# Minibinder design against a DUF4440 domain-containing protein

The site on this *Massilia oculi* protein posed a problem of mixed chemistry. A binder had to cover a lysine-rich, partly hydrophobic N-terminal helix together with a sheet whose nonpolar patches lay among polar and charged groups. All structures, gains, losses and neutral effects described here were computational estimates rather than measurements.

Target sequence: MNKKTIKYAIYSLVAMSIAASMAHAKSDFQTPPSLSRGSTMKAPDAMQALRDAEMLREDAMARGDVELLKNLFSDYYYHVESNGRVRSKTQLLMAVQRGELKFLSYKVDEVEIRLNGFVAVAVGRFTVTREVGLDKIQYTGRFMRVWERHGNRWRNTMHQSTEVKPAVSALRNSVSTQ

Starting binder, a three-helix design of 73 residues: SNEAEDRRLERIYNVHKRLLQSGKLSEETQEDVIARLQSMVVYIDFLMERDRRRAAGEDTAEFEAEFDAFSFV

A model of the two together, with the target as the first chain:
């Protein structure tokens, strides 16, 4: 598909997803709380393994650990930067190895994990500081990551982030208008 | 190339489509996926404007550099 076709496909998909959500809203009732809270707990080892993988990913990004990232990423990993630029697994790992993606700090501030069988979505917020020339630039973004499980191992298949607007909109505007 | 770029955009769209079509997303997760798709439209609009400027013979280096200023991870 070309860019125009993908754009209209997105609009259509969004519209259908909203309509489907509205159709299901009144049929979605909860099991009574008194029955069991334990039955809503997913495999605890799978959840703990994913929390560990998320922490390892954070550490590896912060330190530029190419080998750890290589082991965490699936072979078809997609990395979507906040500006929408897409990097493959190889492109991202080479950028880290070359020092093109180098952080003074990399912190995940919030993580919520939503596990659904062998697929999980991690959503949260992260803050990075990077050096650009002699200046330090801080960025805060909200992320979504997709993880897929093979046996006892979680592989990160996608990361996408968007900028969290700062309280001082002038800083964001100066970047977007230059 | 534009062909490789279009293929990557299509793959990202297909991932989001599969997530939404799973029928298992919480309402909050579905909202996040929709927000990501909407952000993707903004990026597509940028790429289409870049391509329009290139076709008109304009130098796009500064326009593209402004977009890349927030390239982190």
């Amino acid at each position: 598909m070309n860019k125009k076709t993908i754009k209209y496909a997105i609009y259509s998909l969004v519209a259908m997803s909203i309509a489907a959500s509205m159709a299901h809203a009144k049929s979605d009732f909860q099991t009574p709380p008194s029955l069991s809270r334990g039955s809503t707990m997913k495999a605890p080892d799978a959840m703990q393994a994913l929390r560990d993988a998320e922490m390892l990913r954070e550490d590896a990004m912060a330190r530029g650990d190419v080998e750890l990232l290589k082991n965490l990423f699936s072979d078809y990993y997609y990395h979507v930067e906040s500006n929408g630029r897409v990097r493959s697994k190889t492109q991202l790992l080479m950028a880290v190895q070359r020092g093109e993606l180098k952080f003074l700090s990399y912190k995940v501030d919030e993580v919520e994990i939503r596990l659904n069988g062998f697929v999980a979505v991690a959503v949260g917020r992260f803050t990075v500081t990077r050096e650009v020339g002699l200046d330090k630039i801080q960025y805060t973004g909200r992320f979504m990551r997709v993880w897929e499980r093979h046996g006892n191992r979680w592989r990160n298949t996608m990361h996408q982030s968007t900028e969290v607007k700062p309280a001082v909109s002038a800083l964001r505007n100066s970047v977007s208008t230059q | 190339s534009n062909e490789a770029e279009d293929r990557r955009l299509e793959r990202i769209y297909n991932v989001h489509k599969r997530l939404l079509q799973s029928g298992k997303l919480s309402e909050e997760t579905q909202e996040d996926v929709i927000a990501r798709l909407q952000s993707m439209v903004v990026y597509i609009d940028f790429l289409m404007e870049r391509d329009r400027r290139r076709a008109a013979g304009e130098d796009t280096a500064e326009f593209e550099a402004e977009f890349d200023a927030f390239s982190f991870v």

Every change was made in the binder, on the best design so far, called the parent.

Variant 1. The changes p.Lys24Gln and p.Phe70Asn left predicted binding about the same. Binder loop residue 24 traded target Asn116 for Phe29, while residue 70 only grazed the target in either form. Neither original side chain appeared essential, and the starting design remained the parent.

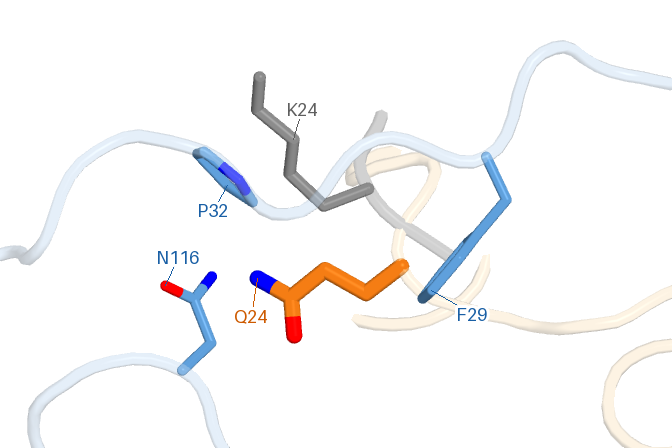
The p.Lys24Gln change near target Phe29, Pro32 and Asn116, with the old side chain gray, the new one orange and target residues blue. Only one of the repeated predictions is pictured each time, with dashes for its possible hydrogen bonds; only those that persist from model to model count as bonds in the text.

Variant 2. Combining p.Leu9Val, p.Glu10Leu, p.Lys24Ala and p.Val41Lys was computed to be unfavorable, and the set was dropped. No reliable pose emerged. In the parent, binder Glu10 had hydrogen-bonded to the backbone of target Met1, and binder Val41 had rested against target Lys7, Ile10 and Tyr11. Removing that bond or placing lysine beside lysine could have contributed.

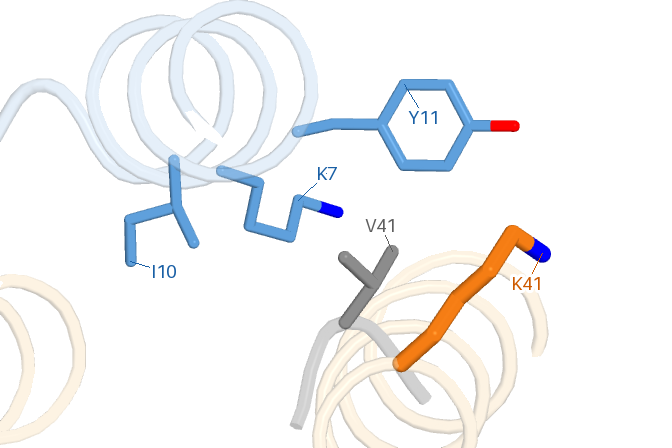
The p.Val41Lys change beside target Lys7, Ile10 and Tyr11.

Variant 3. With p.Asn2Ser, p.Arg8Gln, p.His16Asn and p.Phe72Ile, the design was predicted to bind much more tightly and became the parent. In a shifted pose, binder Ser2 hydrogen-bonded to target Lys3, and binder Ile72 packed against target Tyr139, whereas their predecessors had made only glancing contacts. Binder Gln8 still touched target Val86, but binder Asn16 lost histidine's hydrogen bond to target Gln160. Better anchoring at both chain ends may have outweighed that loss, though no change was isolated.

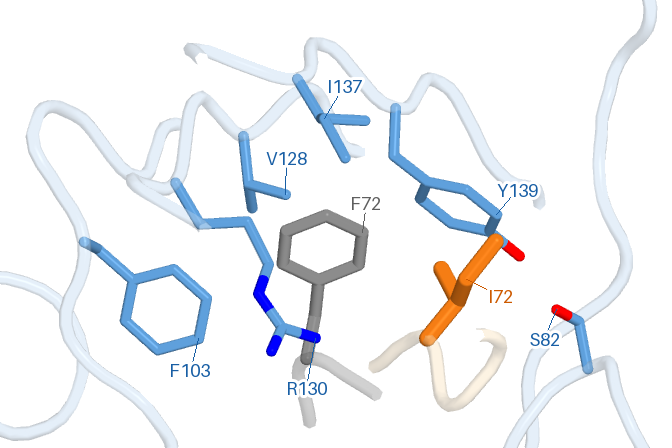
The p.Phe72Ile change among target Phe103, Val128, Arg130, Ile137 and Tyr139.

Variant 4. The pair p.Asp6Lys and p.Glu10Lys was predicted to weaken binding greatly and was discarded. These first-helix acids had provided a salt bridge to target Lys3 and a hydrogen bond to target Met1. Neither lysine held a stable contact, and the pose moved, consistent with repulsion from the target's basic N-terminus.

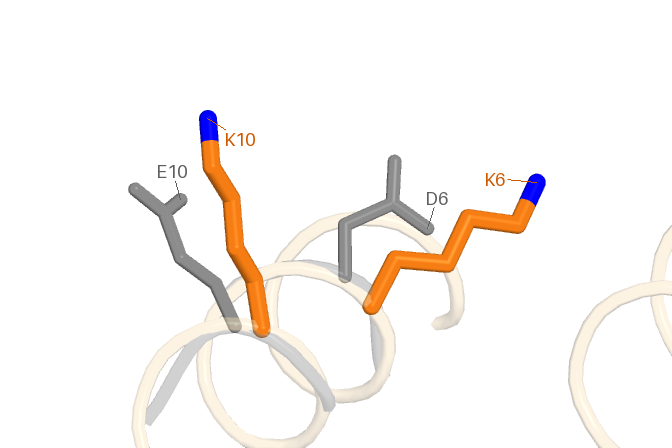
The p.Asp6Lys and p.Glu10Lys changes, with the old binder laid onto the new pose and no target residue near enough to draw.

Variant 5. Carrying p.Arg11Ala and p.Met48Glu, this variant was far superior by the score and replaced the parent. Near the end of the binder's second helix, Met48 had lain against target Lys3 and Lys4. Glutamate kept the Lys3 contact and added a salt bridge to target Lys7. Binder Ala11 gave up arginine's backbone hydrogen bond to target Tyr76. Improved charge matching was a plausible explanation, to which both changes could have contributed.

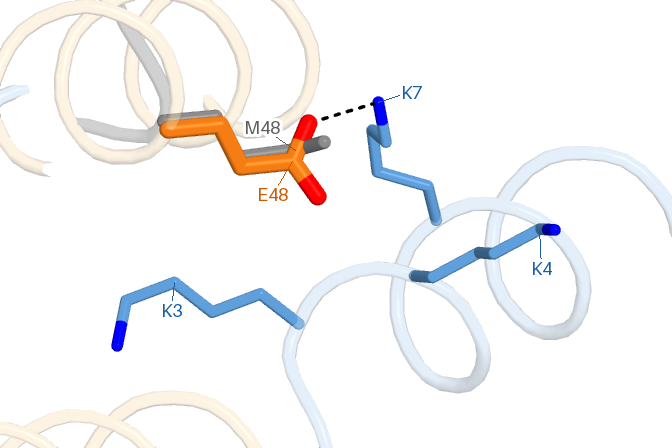
The p.Met48Glu change beside target Lys3, Lys4 and Lys7.

Variant 6. Together, p.Gln8Glu, p.Glu10Lys, p.Leu25Asn and p.Gln38Asn were computed to be strongly unfavorable and were not retained. The complex could not be modelled with confidence. Binder Glu10 again lost its negative charge, while binder Gln8 and Gln38, previously against target Val86 and Val14, became charged and shorter, respectively. Their separate effects stayed unresolved.

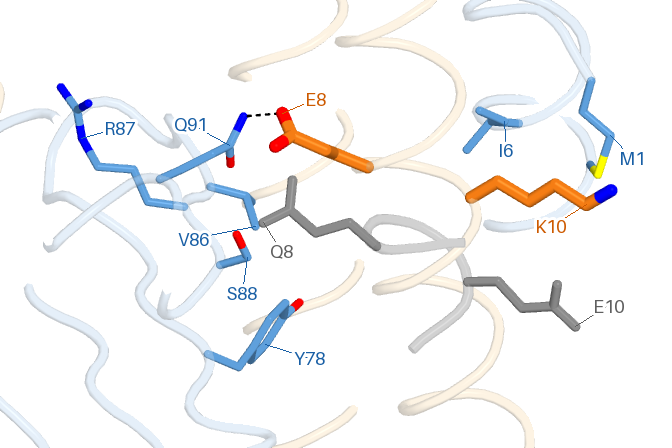
The p.Gln8Glu and p.Glu10Lys changes near target Met1, Ile6, Tyr78 and Val86.

Variant 7. Introducing p.Thr29Gly and p.Ser39Asn gave a design predicted to bind far more weakly, so the parent stayed. Binder Thr29 had packed against target Met144, and binder Ser39 had hydrogen-bonded to the backbone of target Gly84. Both contacts vanished as the binder adopted a different pose. Glycine may have loosened the second helix, and asparagine may have fitted poorly against the target's turn.

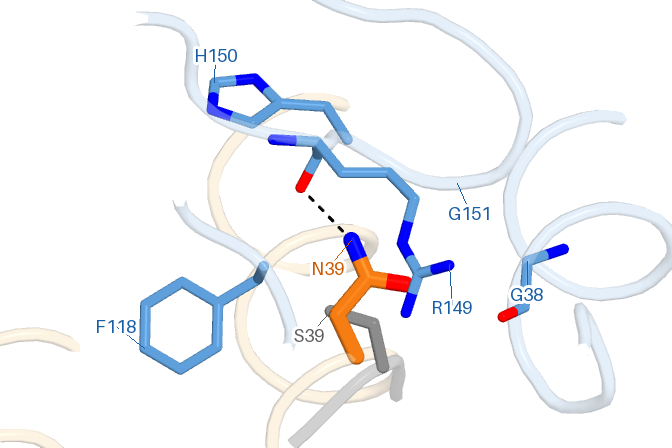
The p.Ser39Asn change near target Phe118, Arg149 and His150, with the old binder laid onto the new pose.

Variant 8. The set p.Leu37Ile, p.Val41Thr, p.Asp68Pro and p.Val73Leu was far inferior by the score and was rejected. No dependable pose was found. Binder Leu37 and Val41 had covered the target helix around Ile10, binder Asp68 had paired with target Arg85, and binder Val73 had touched target Leu101 and Phe103. Reshaped packing, the missing charge or proline in the third helix could each have been responsible.

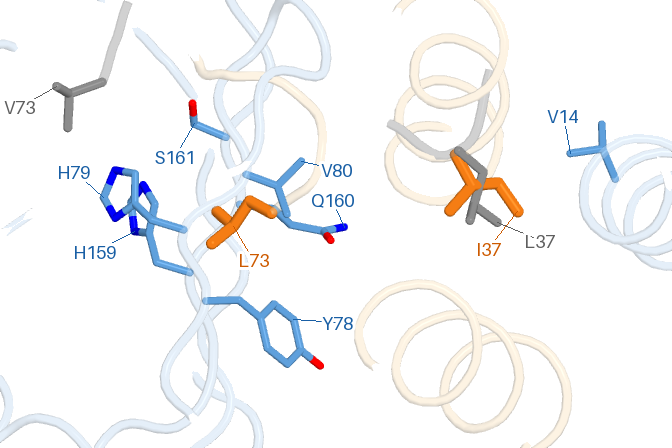
The p.Val73Leu and p.Leu37Ile changes near target Val14, His79 and Val80, with the variant laid onto the earlier pose.

Variant 9. A large weakening of binding was predicted for p.Val33Ser with p.Val73Gly, and neither was kept. Binder Val33 had packed against target Met144, and the terminal Val73 against target His79, Leu101 and Phe103. Their replacements only brushed the surface, suggesting that nonpolar bulk mattered at one or both positions.

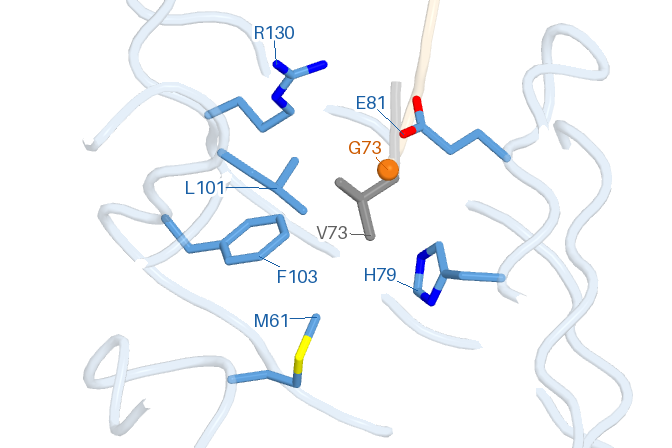
The p.Val73Gly change among target His79, Glu81, Leu101 and Phe103.

Variant 10. The changes p.Ala35Arg and p.Ser39Asn were computed to be highly unfavorable, leaving the parent in place. Binder Ala35 had made no lasting contact, but arginine brought a positive charge close to target Arg142. Binder residue 39 switched its backbone partner from target Gly84 to Ser82. Repulsion was a likely cost, although asparagine had also featured in variant 7.

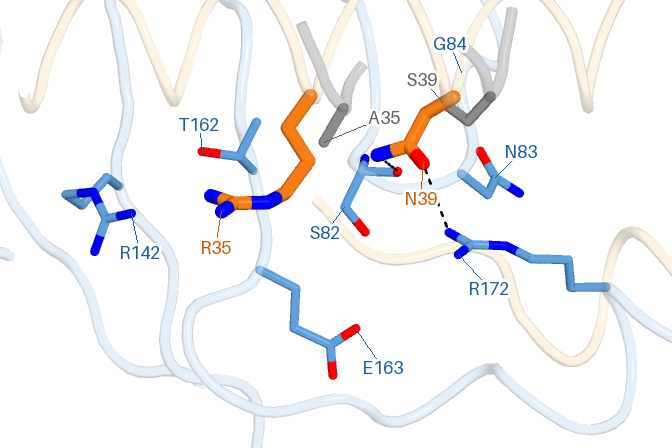
The p.Ser39Asn and p.Ala35Arg changes near target Ser82, Gly84, Arg142 and Thr162.

Variant 11. With p.Ser2Asp, p.Ser26Trp, p.Ser39Tyr and p.Leu47Asp, the binder was predicted to bind much more weakly and was set aside. Binder Trp26 gained packing around target Arg114 and Val121, and binder Asp47 still touched target Lys3. However, binder residues 2 and 39 lost their hydrogen bonds to target Lys3 and Gly84, and the pose shifted. Added bulk and acidity apparently did not compensate.

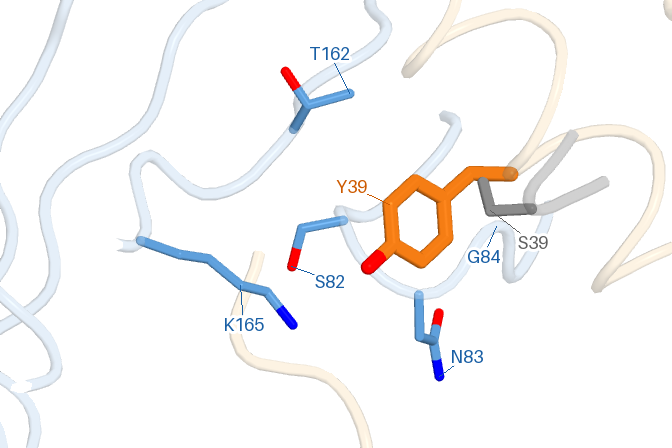
The p.Ser39Tyr change beside target Ser82, Asn83 and Gly84.

Variant 12. The substitutions p.Asp6Trp and p.Asp68Phe proved far inferior by the score and were not carried forward. The binder's aspartates had formed salt bridges with target Lys3 and Arg85, respectively. The rings merely packed against those residues, and binder Ser2 lost its hydrogen bonds. These basic partners seemed to favor a countercharge over aromatic cover.

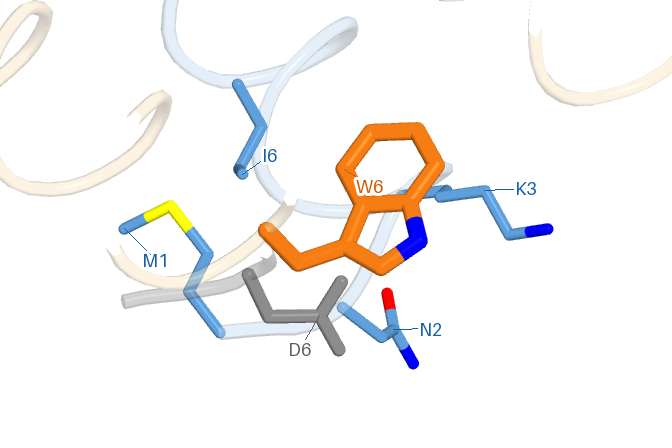
The p.Asp6Trp change beside target Met1, Asn2, Lys3 and Ile6.

Variant 13. Pairing p.Asp45Asn with p.Ser71Ala was predicted to weaken binding sharply, so the parent was retained. Binder residue 45 exchanged its salt bridge to target Lys7 for a neutral hydrogen bond. In the binder's tail, Ala71 lost serine's hydrogen bonds to target Glu81, Arg87 and Arg130. Either polar loss could have explained the result.

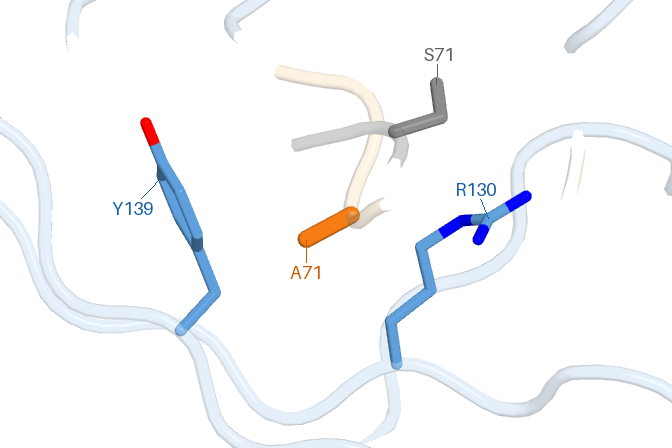
The p.Ser71Ala change near target Arg130 and Tyr139, with the old binder laid onto the new pose.

Variant 14. The combination of p.Asn16Leu and p.Arg36Met was computed to be unfavorable and was dropped. Binder Leu16 gained packing against target Met158. Binder Met36 lay against target Met144, Gln160 and Thr162, but lacked arginine's hydrogen bonds to target Ser82, Ser161 and Thr162. Larger nonpolar groups may have suited this partly polar sheet poorly.

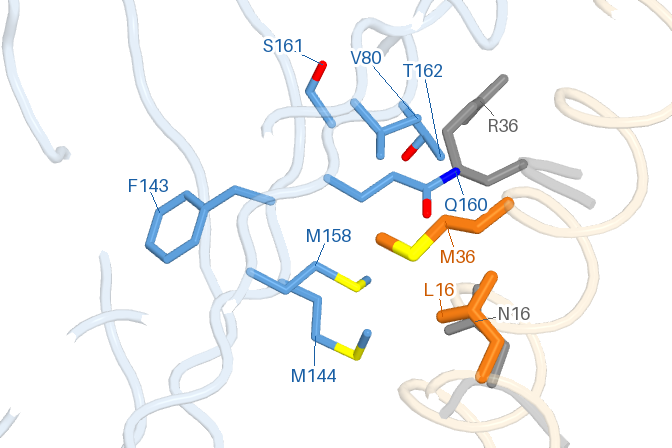
The p.Arg36Met and p.Asn16Leu changes near target Met144, Met158, Gln160 and Thr162.

Variant 15. The changes p.Lys24Ile and p.Arg36Ala were predicted to strengthen binding, and this variant became the parent. Binder Ile24 kept a backbone hydrogen bond to target Arg114 and added packing against target Pro33 and Asn116. Binder Ala36 touched only target Gln160, while binder Glu31 gained a salt bridge to target Lys165. Arginine's hydrogen bonds were thus dispensable here, making their loss an incomplete explanation for variant 14.

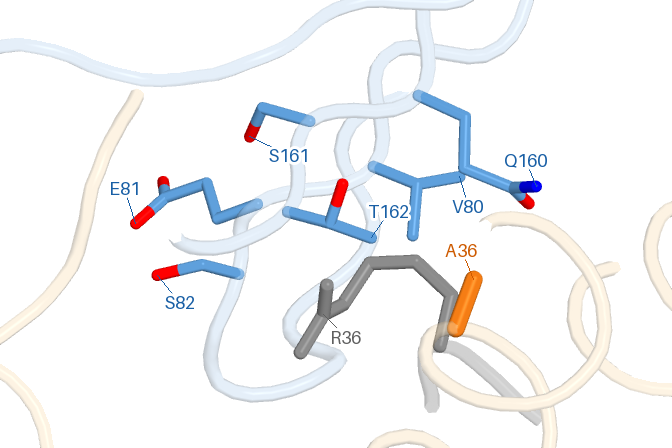
The p.Arg36Ala change near target Ser82, Gln160, Ser161 and Thr162.

Variant 16. Together, p.Ala11Lys and p.Ser39Ala were computed to be roughly neutral, and the parent stood. Binder residue 11 touched target Tyr78 in both forms, while binder Ala39 lost serine's hydrogen bond to the backbone of target Ser82. Since asparagine and tyrosine had appeared only in much poorer variants, small size may have mattered more at position 39 than the hydroxyl.

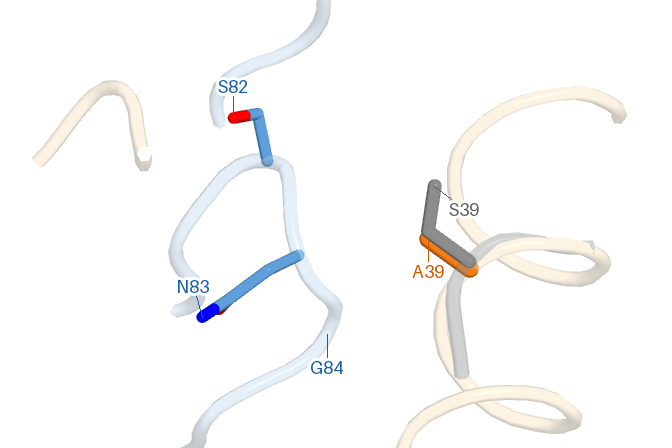
The p.Ser39Ala change beside target Ser82, Asn83 and Gly84.

The best design was variant 15, which accumulated the changes of variants 3, 5 and 15. It had a confidently modelled interface and was predicted to bind far more tightly than the starting design.

Final binder: SSEAEDRQLEAIYNVNKRLLQSGILSEETQEDVIAALQSMVVYIDFLEERDRRRAAGEDTAEFEAEFDAFSIV

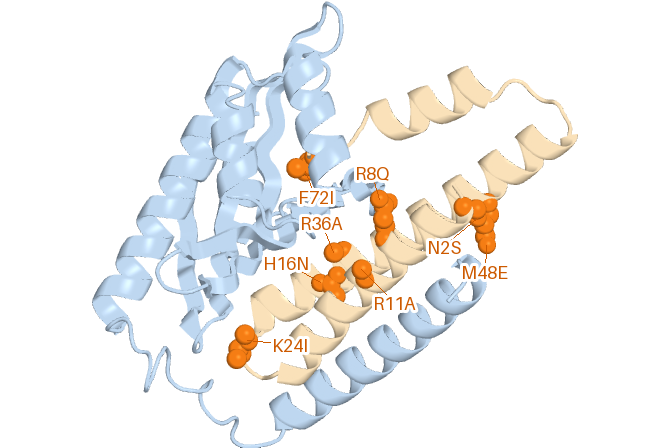
The final complex, with the target pale blue, the binder pale orange and side chains that differ from the start as orange spheres.

Because changes came in groups, preferences at single positions remained inferences. Against the target's N-terminal helix, the predictions favored acids at binder positions 6, 10, 45 and 48, a hydrogen-bonding Ser2, and nonpolar Leu37 and Val41. Along the sheet, they favored hydrophobic Ile24 and Val33, an acid at 68 facing target Arg85, and small residues at 36 and 39. In the binder's tail, they favored polar Ser71 followed by aliphatic Ile72 and Val73. They argued against positive charge near the target's N-terminus or Arg142, aromatic rings in place of salt bridges, larger side chains beside the target's Ser82–Gly84 turn, and glycine in place of packing residues.